A binder at this site has to cover exposed hydrophobic side chains on a helix while also accommodating the charged groups and polar backbone of a neighboring loop. The site belongs to a PTS EIIB type-4 domain-containing protein from Lactobacillales.

Target sequence: MAISFIRIDDRIIHGQVVTRWMSERKCDGVVAVDDPSANNPVLAKMLKSAVPSPLKGFVLTEEEIIKKWPKIVESKRNYFLIARSPETLVRIYESGVDFISEHQELNVGPMSVRDGAKKYGKNLSIIPSEEVAFDTLQKNGMTVSFQLVPDSKKKTWNELKAEGGES

The starting design is a 77-residue minibinder: MTEREFYDRLFSRYLNVLLSLIFKGIRDRRLIKYHTLEVIEALKRAGITKKDRIELIKFIVSQFDMEDLYDEVKDKV

Predicted complex (target, then binder):
């Protein structure tokens, strides 16, 4: 098993949040996948710095994680995998990054208000393409749960869909 | 050592102060604002573009869950 935790967070890496999840999940390092962040050396440095020492942070493009995935799986380390959007996860999964076989739970943190988004809760706004992405990840075997930190209220995507979002 | 290299090292030191505050869970808004302004100045002197400075400062304030602090410092960015 190479992945111990998979999370969507619109901040990508939030140091306090990562630290709190590390108390619940074994973590040898953090892998963030975000093309804009990986292609900006200063922002990539900042994101890596938010990972608690002595753990290592890696900020990768989608191309880079696709290329590195066989080595990540062979490492047998427990990585946190973090992306800004479920669409990122769908794209890398469809490109051969089989993170679902490693870890079948998706944790969803905050997602920003945007044009066309439905509000499903405080700090949780989801656009139609992201809803499709969550459905796709569930269809491929993931349990999708919305929970900011380990002690906070947890809801599944199916529960949120049943409640309905506000436009 | 070039002037840019000097200011890159200065930025890293000021960032480490903010990271220490983040990991200690300190939420003193005035203290955080003070150190954020120091980072802004170091970034400018290191020649970091305005676009990158904006993204970096927004990231820093989000680490403290103080996104509204950006509005208080944006004129300096």
């Amino acid at each position: 098993m190479a992945i111990s935790f998979i999370r969507i967070d619109d901040r990508i890496i939030h140091g306090q949040v990562v630290t709190r999840w590390m108390s619940e999940r074994k973590c040898d390092g953090v892998v963030a996948v975000d093309d804009p962040s990986a292609n900006n050396p200063v922002l990539a440095k900042m994101l890596k710095s938010a990972v608690p020492s002595p753990l290592k942070g890696f900020v990768l493009t989608e191309e880079e994680i696709i290329k590195k995935w066989p080595k990540i799986v062979e490492s047998k380390r427990n990585y946190f995998l973090i992306a800004r959007s479920p669409e990122t996860l769908v794209r890398i999964y469809e490109s051969g990054v089989d993170f679902i076989s490693e870890h079948q739970e998706l944790n969803v943190g905050p997602m920003s208000v945007r044009d066309g988004a439905k509000k499903y809760g405080k700090n949780l706004s989801i656009i139609p393409s992201e809803e499709v992405a969550f459905d796709t990840l569930q269809k491929n075997g993931m349990t999708v749960s919305f929970q900011l930190v380990p002690d906070s209220k947890k809801k599944t995507w199916n529960e949120l869909k049943a409640e309905g979002g506000e436009s | 050592m070039t002037e840019r290299e000097f200011y890159d090292r200065l930025f890293s030191r000021y960032l480490n102060v903010l990271l220490s505050l983040i990991f200690k869970g300190i939420r003193d808004r005035r203290l955080i604002k003070y150190h954020t302004l120091e980072v802004i100045e170091a970034l400018k002197r290191a020649g970091i573009t305005k676009k990158d400075r904006i993204e970096l400062i927004k990231f820093i304030v989000s680490q403290f869950d103080m996104e509204d602090l950006y509005d208080e410092v944006k004129d300096k960015v």

All structures and effects on binding described here are computed, and none has been tested experimentally.

The binder faces the target with helices 1 and 3. Each round makes one or more replacements in the best design so far, called the reference, and is judged against it.

## Round 1: Q63Y

Binder Gln63, in helix 3, hydrogen-bonds to the backbone of target Ile13 and Gly15 and rests against His14. With tyrosine here, predicted affinity is lower than that of the reference. The variant cannot be placed reliably on the target. A rigid ring probably cannot reproduce the amide's hydrogen bonds, and Gln63 stays.

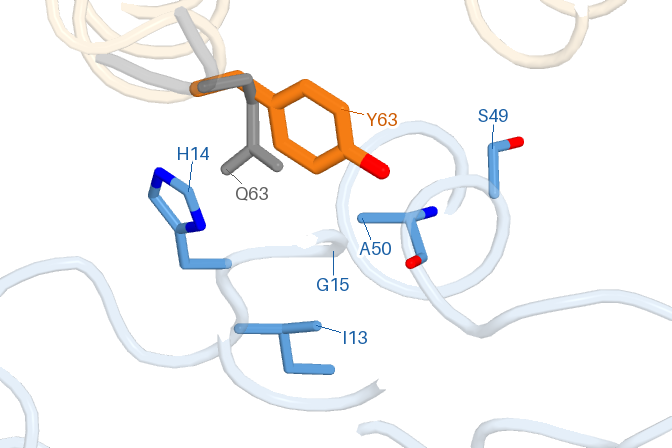
Q63Y is overlaid on the earlier pose, with the old side chain gray, the new one orange, and target residues including Ile13, His14 and Gly15 blue. Only one of the repeated predictions is pictured each time, with dashes for its possible hydrogen bonds; the text counts only contacts that most of the models share.

## Round 2: F23R

Binder Phe23, in helix 1, lies against target Ala50 and Pro52. With F23R, the binder is expected to hold the target about as tightly as the reference does. Arg23 finds no lasting partner, but binder Arg27 gains a hydrogen bond to target Gln16, which may offset the lost packing. Phe23 is retained.

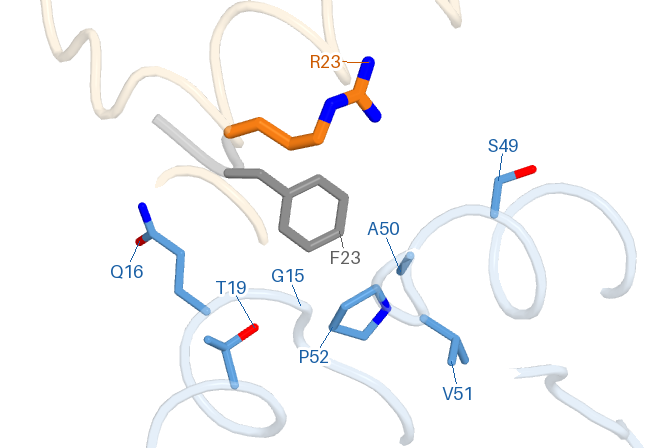
F23R is shown with target Gln16, Ala50 and Pro52.

## Round 3: K24Q

Binder Lys24, in helix 1, makes no persistent contact with the target. K24Q appears to have essentially no effect on modeled binding. Glutamine is equally unengaged, suggesting that this charge matters little to the interface. The reference is unchanged.

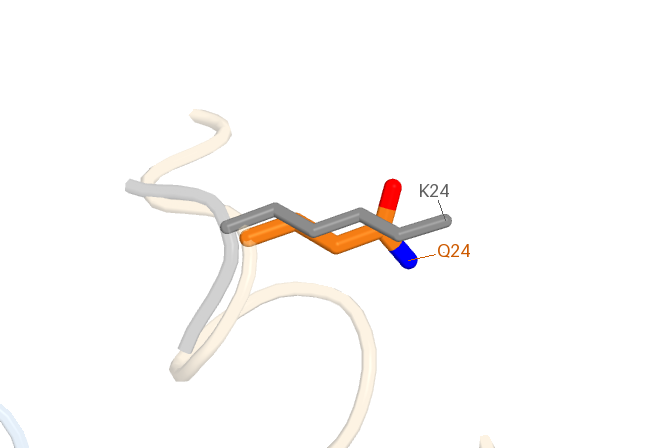
K24Q is shown with no target residue near enough to draw.

## Round 4: I22M

Binder Ile22, in helix 1, makes a backbone hydrogen bond to target Gln16. For I22M, the predicted effect on binding is favorable. Methionine preserves that bond and adds packing against target Gly15 and Gln16, probably because its longer, unbranched chain reaches surface that isoleucine cannot. Met22 is carried forward.

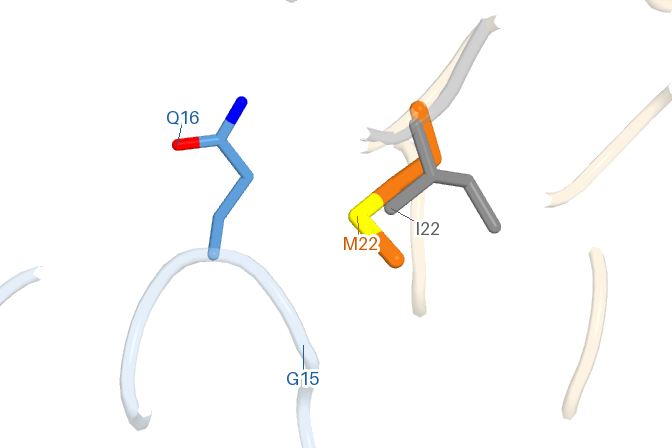
I22M is shown beside target Gly15 and Gln16.

## Round 5: L56E

Binder Leu56, in helix 3, sits against target Val42, Leu43 and Met46. Computed affinity for L56E shows a steep decline from the reference. No dependable bound arrangement emerges. The likely cause is the cost of stripping water from a carboxylate to press it against a nonpolar patch. Leu56 stays.

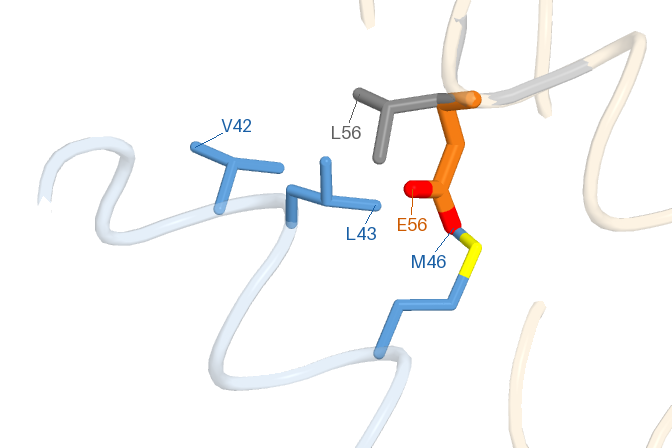
L56E is overlaid on the earlier pose beside target Val42, Leu43 and Met46.

## Round 6: Y14H

Binder Tyr14, in helix 1, has no stable partner on the target. The Y14H variant's predicted affinity is higher, and it becomes the reference. The histidine also lacks a partner, but binder Leu19, Met22 and Ile48 gain packing on target Met46, Ala50 and Val42, respectively. Met22 loses its packing on target Gly15 and Gln16, and binder Phe23 leaves Gly15. The benefit may come indirectly, from a shift in how the binder sits.

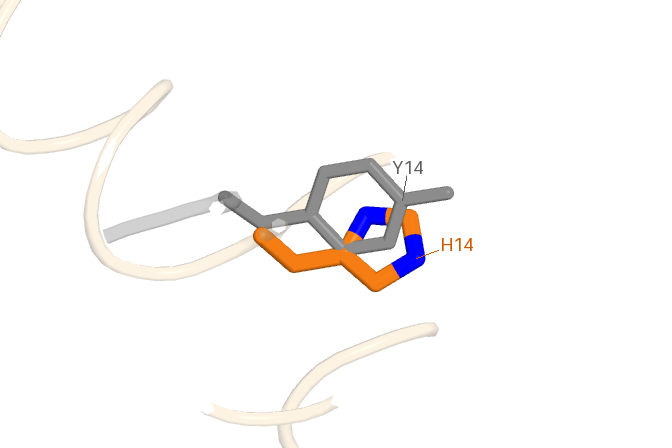
Y14H is shown with no target residue within drawing range.

## Round 7: D52S

Binder Asp52, in helix 3, rests on target Asn40 and makes a backbone hydrogen bond to it. With D52S, the binder is predicted to bind more loosely. Serine still hydrogen-bonds to Asn40 but no longer packs there, and binder Phe59 loses contact with target Ile13. The smaller side chain may support this edge less well, so Asp52 remains.

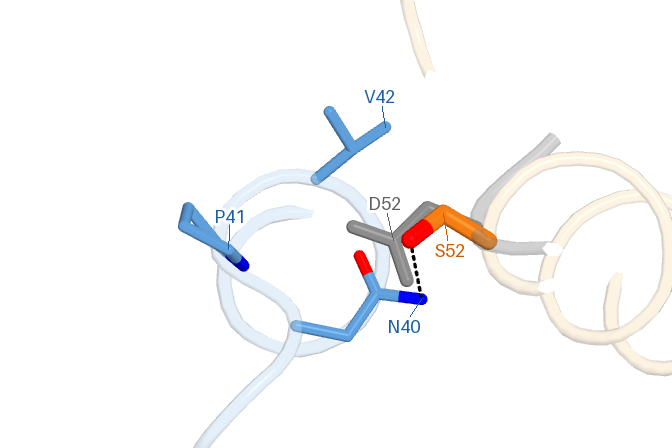
D52S is shown with target Asn40, Pro41 and Val42.

## Round 8: G25T

Binder Gly25, in the loop after helix 1, only grazes target Gln16. G25T appears to impair modeled binding severely and is dropped. Threonine makes no sustained contact. Binder Phe23 trades target Ala50 for Gly15, while binder Leu19 and Ile48 lose target Met46 and Val42. The loop may need a backbone shape that glycine adopts easily and a beta-branched residue resists.

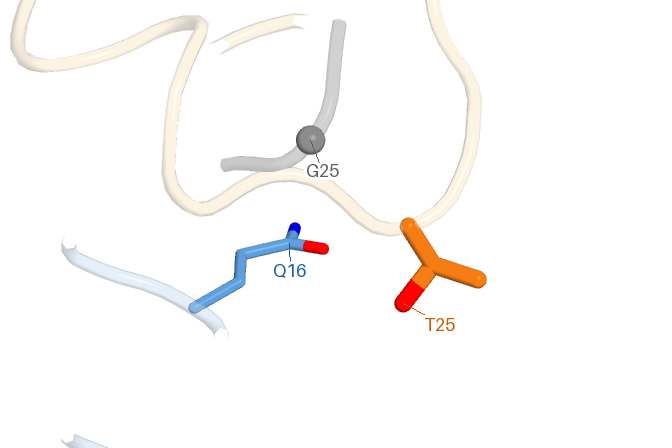
G25T is shown near target Gln16.

## Round 9: S12D/E55D

Binder Ser12, in helix 1, hydrogen-bonds to target Lys45, and binder Glu55, in helix 3, to target Asn40. Taking S12D/E55D together, the computed verdict on binding is favorable, and both are kept. Asp12 forms a salt bridge with Lys45, while Asp55 only brushes target Asn40 and Leu43. Binder Ser62 loses its backbone hydrogen bond to target His14. The new charge pair could explain the gain, but neither replacement is tested alone.

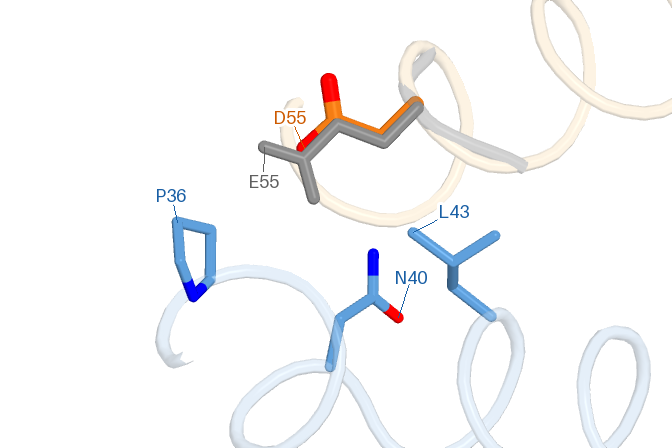
E55D is shown with target Pro36, Asn40 and Leu43.

## Round 10: D55L

Binder Asp55 now sits at the fringe of target Asn40 and Leu43. The affinity estimate for D55L is a decline from the reference. Leucine finds no regular contact, binder Phe11 and Ile48 lose target Val42, and binder Leu19 loses target Met46. New contacts with target Val51 and His14 apparently do not compensate. This rim position may suit a polar group better, and Asp55 stays.

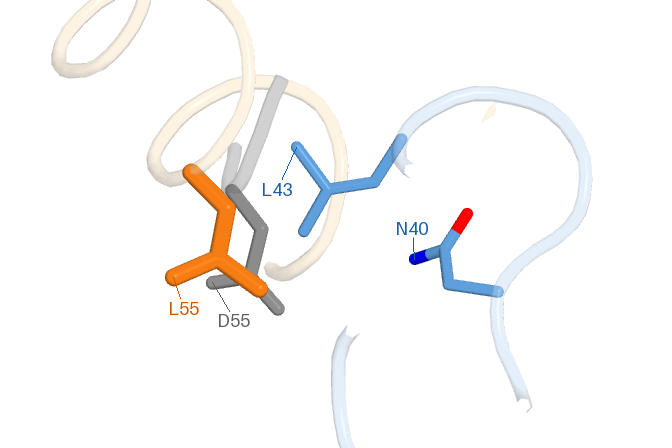
D55L is shown near target Asn40 and Leu43.

## Round 11: L19S

Binder Leu19, in helix 1, covers target Met46 and Ser49. The L19S variant's expected affinity is lower than that of the reference. Serine hydrogen-bonds to Ser49, and binder Phe23 picks up packing on the same residue. A hydrogen bond that competes with water is probably poor payment for the lost nonpolar surface. Leu19 is retained.

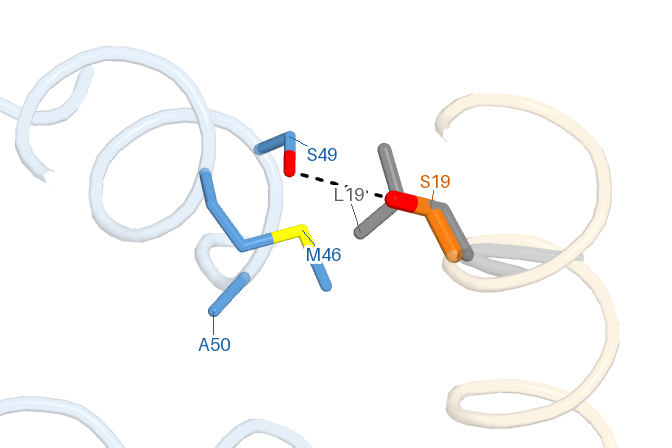
L19S is shown with target Met46, Ser49 and Ala50.

## Round 12: I48Y

Binder Ile48, in a loop, leans on target Val42. With I48Y, the binder is predicted to bind much like the reference. Tyrosine meets the same valine, so its ring and hydroxyl seem to add nothing useful. The replacement is not adopted.

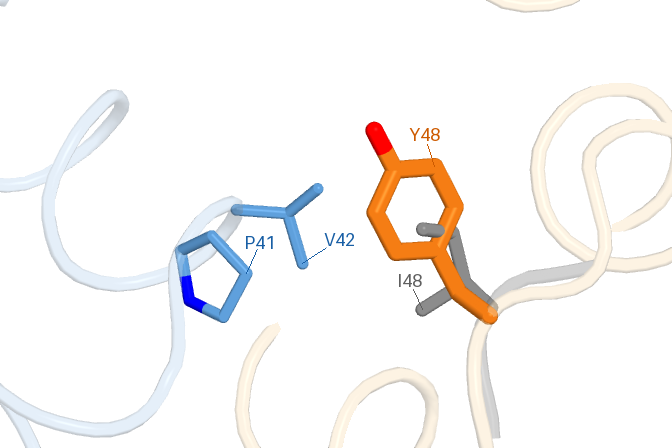
I48Y is shown beside target Pro41 and Val42.

## Round 13: M22L

In the current reference, binder Met22 touches target Gly15 and Ala50 and keeps its backbone hydrogen bond to Gln16. M22L appears to impair predicted binding. Leucine merely skims Gln16, and binder Phe23 loses target Pro52. Both branched residues seen here fare worse than methionine, which suggests that reach and flexibility matter beyond hydrophobicity alone. Met22 stays.

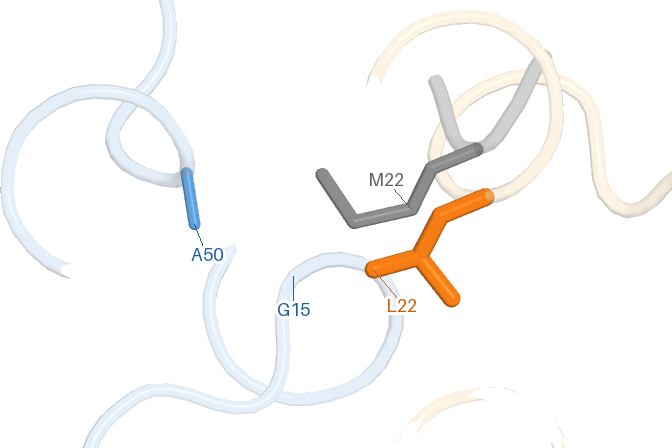
M22L is shown with target Gly15 and Ala50.

## Round 14: G25Y

Binder Gly25 still makes only glancing contact with target Gln16. For G25Y, the modeled verdict on binding is unfavorable. Tyrosine does settle against Gln16, but binder Asp52 loses a hydrogen bond to target Asn40. As with threonine, a side chain here disturbs distant contacts, consistent with a loop geometry that depends on glycine. Gly25 remains.

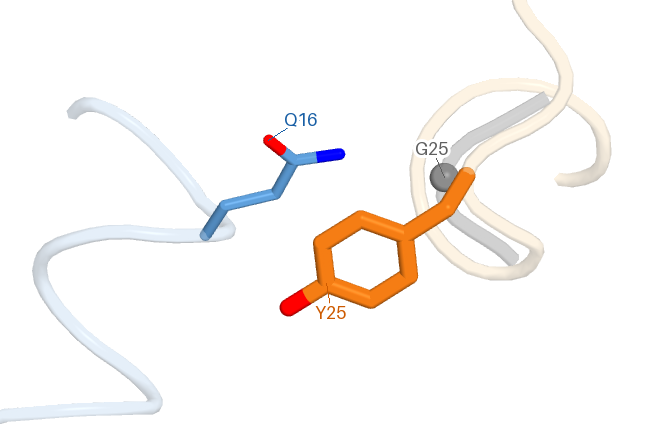
G25Y is shown beside target Gln16.

## Round 15: F23M/L56M

Binder Phe23 covers target Ala50 and Pro52, while binder Leu56 covers target Val42, Leu43 and Met46. Computed affinity for F23M/L56M falls far below the reference, and neither replacement is kept. Met56 retains leucine's partners, whereas Met23 moves to target Gly15. Binder Met22, Asp52 and Gln63 lose hydrogen bonds to target Gln16, Asn40 and Gly15, respectively, although contacts form with target Arg11 and Met46. The interface seems to slip, but the loss cannot be assigned to either replacement alone.

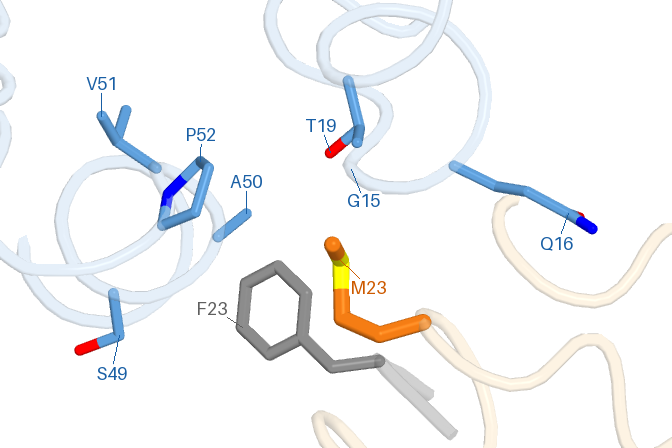
F23M is shown with target Gly15, Ala50 and Pro52.

## Round 16: F59A

Binder Phe59, in helix 3, presses against target Ile13, Leu43, Met46 and Leu47. The F59A variant's predicted affinity is much higher, and it becomes the reference. Alanine scarcely reaches Leu43 and Met46, but binder Ser62 and Asp65 gain hydrogen bonds to target His14. Binder Gln63 shifts its packing from that histidine to Met46, which binder Leu19 releases. Despite its extensive contacts, the ring may have crowded the interface and kept the neighboring polar groups from seating well.

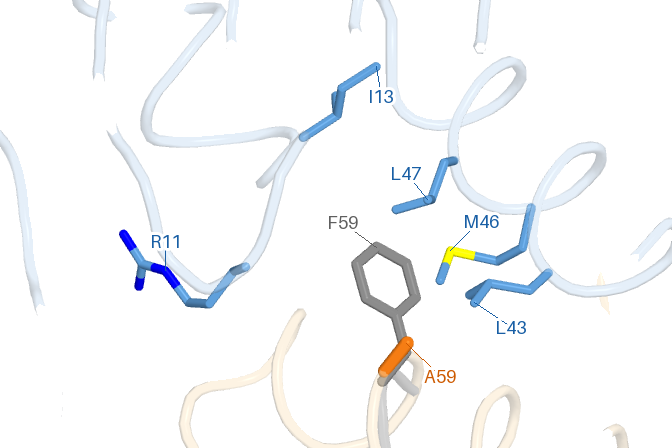
F59A is shown with target Ile13, Leu43, Met46 and Leu47.

## Round 17: I48W

Binder Ile48 continues to rest on target Val42. With I48W, the binder is expected to bind about as well as the reference. Tryptophan reaches target Pro41 as well as Val42. As with tyrosine, extra bulk seems tolerated at this edge without being rewarded, and Ile48 stays.

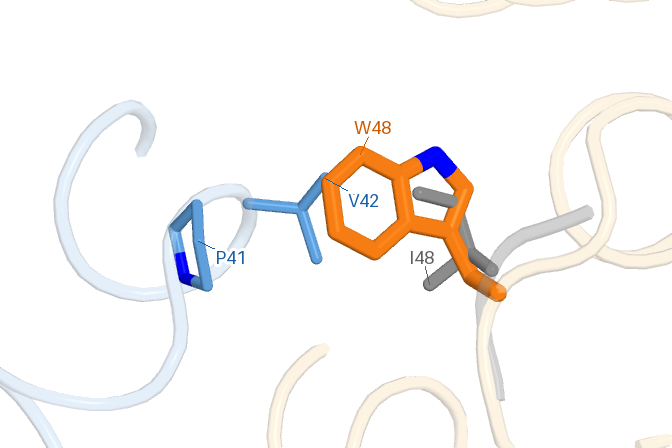
I48W is shown beside target Pro41 and Val42.

## The resulting design

The best design is the round 16 variant, which carries S12D/Y14H/I22M/E55D/F59A. It is predicted to bind far better than the starting design, and its interface is modeled with confidence.

Final sequence: MTEREFYDRLFDRHLNVLLSLMFKGIRDRRLIKYHTLEVIEALKRAGITKKDRIDLIKAIVSQFDMEDLYDEVKDKV

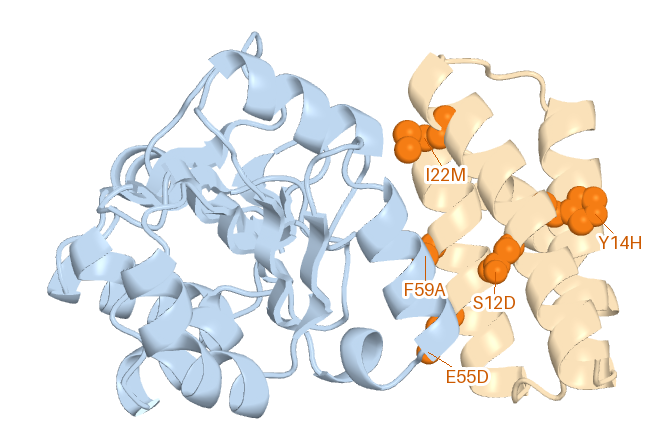
The final complex shows the target in pale blue and the binder in pale orange, with side chains that differ from the start as orange spheres.

## What this target wants

The predictions favor nonpolar cover for the target surface from Val42 to Pro52. Binder Leu56 sits on Val42, Leu43 and Met46, supported by binder Phe11, Leu15 and Ile48, while binder Leu19 covers Ser49. Flexible methionine is preferred at binder position 22. Beside it, Phe23 covers target Ala50 and Pro52, although arginine there is tolerated in the starting design. Position 59 does much better with alanine than with phenylalanine.

Around this patch, the favored designs supply matched polar groups: binder Gln63 for the target backbone at Ile13 and Gly15, Asp65 for target Arg11 and His14, and Asp52 for target Asn40. Binder Asp12, facing target Lys45, is favored together with Asp55, and histidine at binder position 14 seems to help indirectly.

The predictions argue against a carboxylate at binder position 56, tyrosine at 63, serine at 19 or 52, leucine at 55, and giving up the glycine at 25. Larger aromatic residues at 48 bring no predicted gain.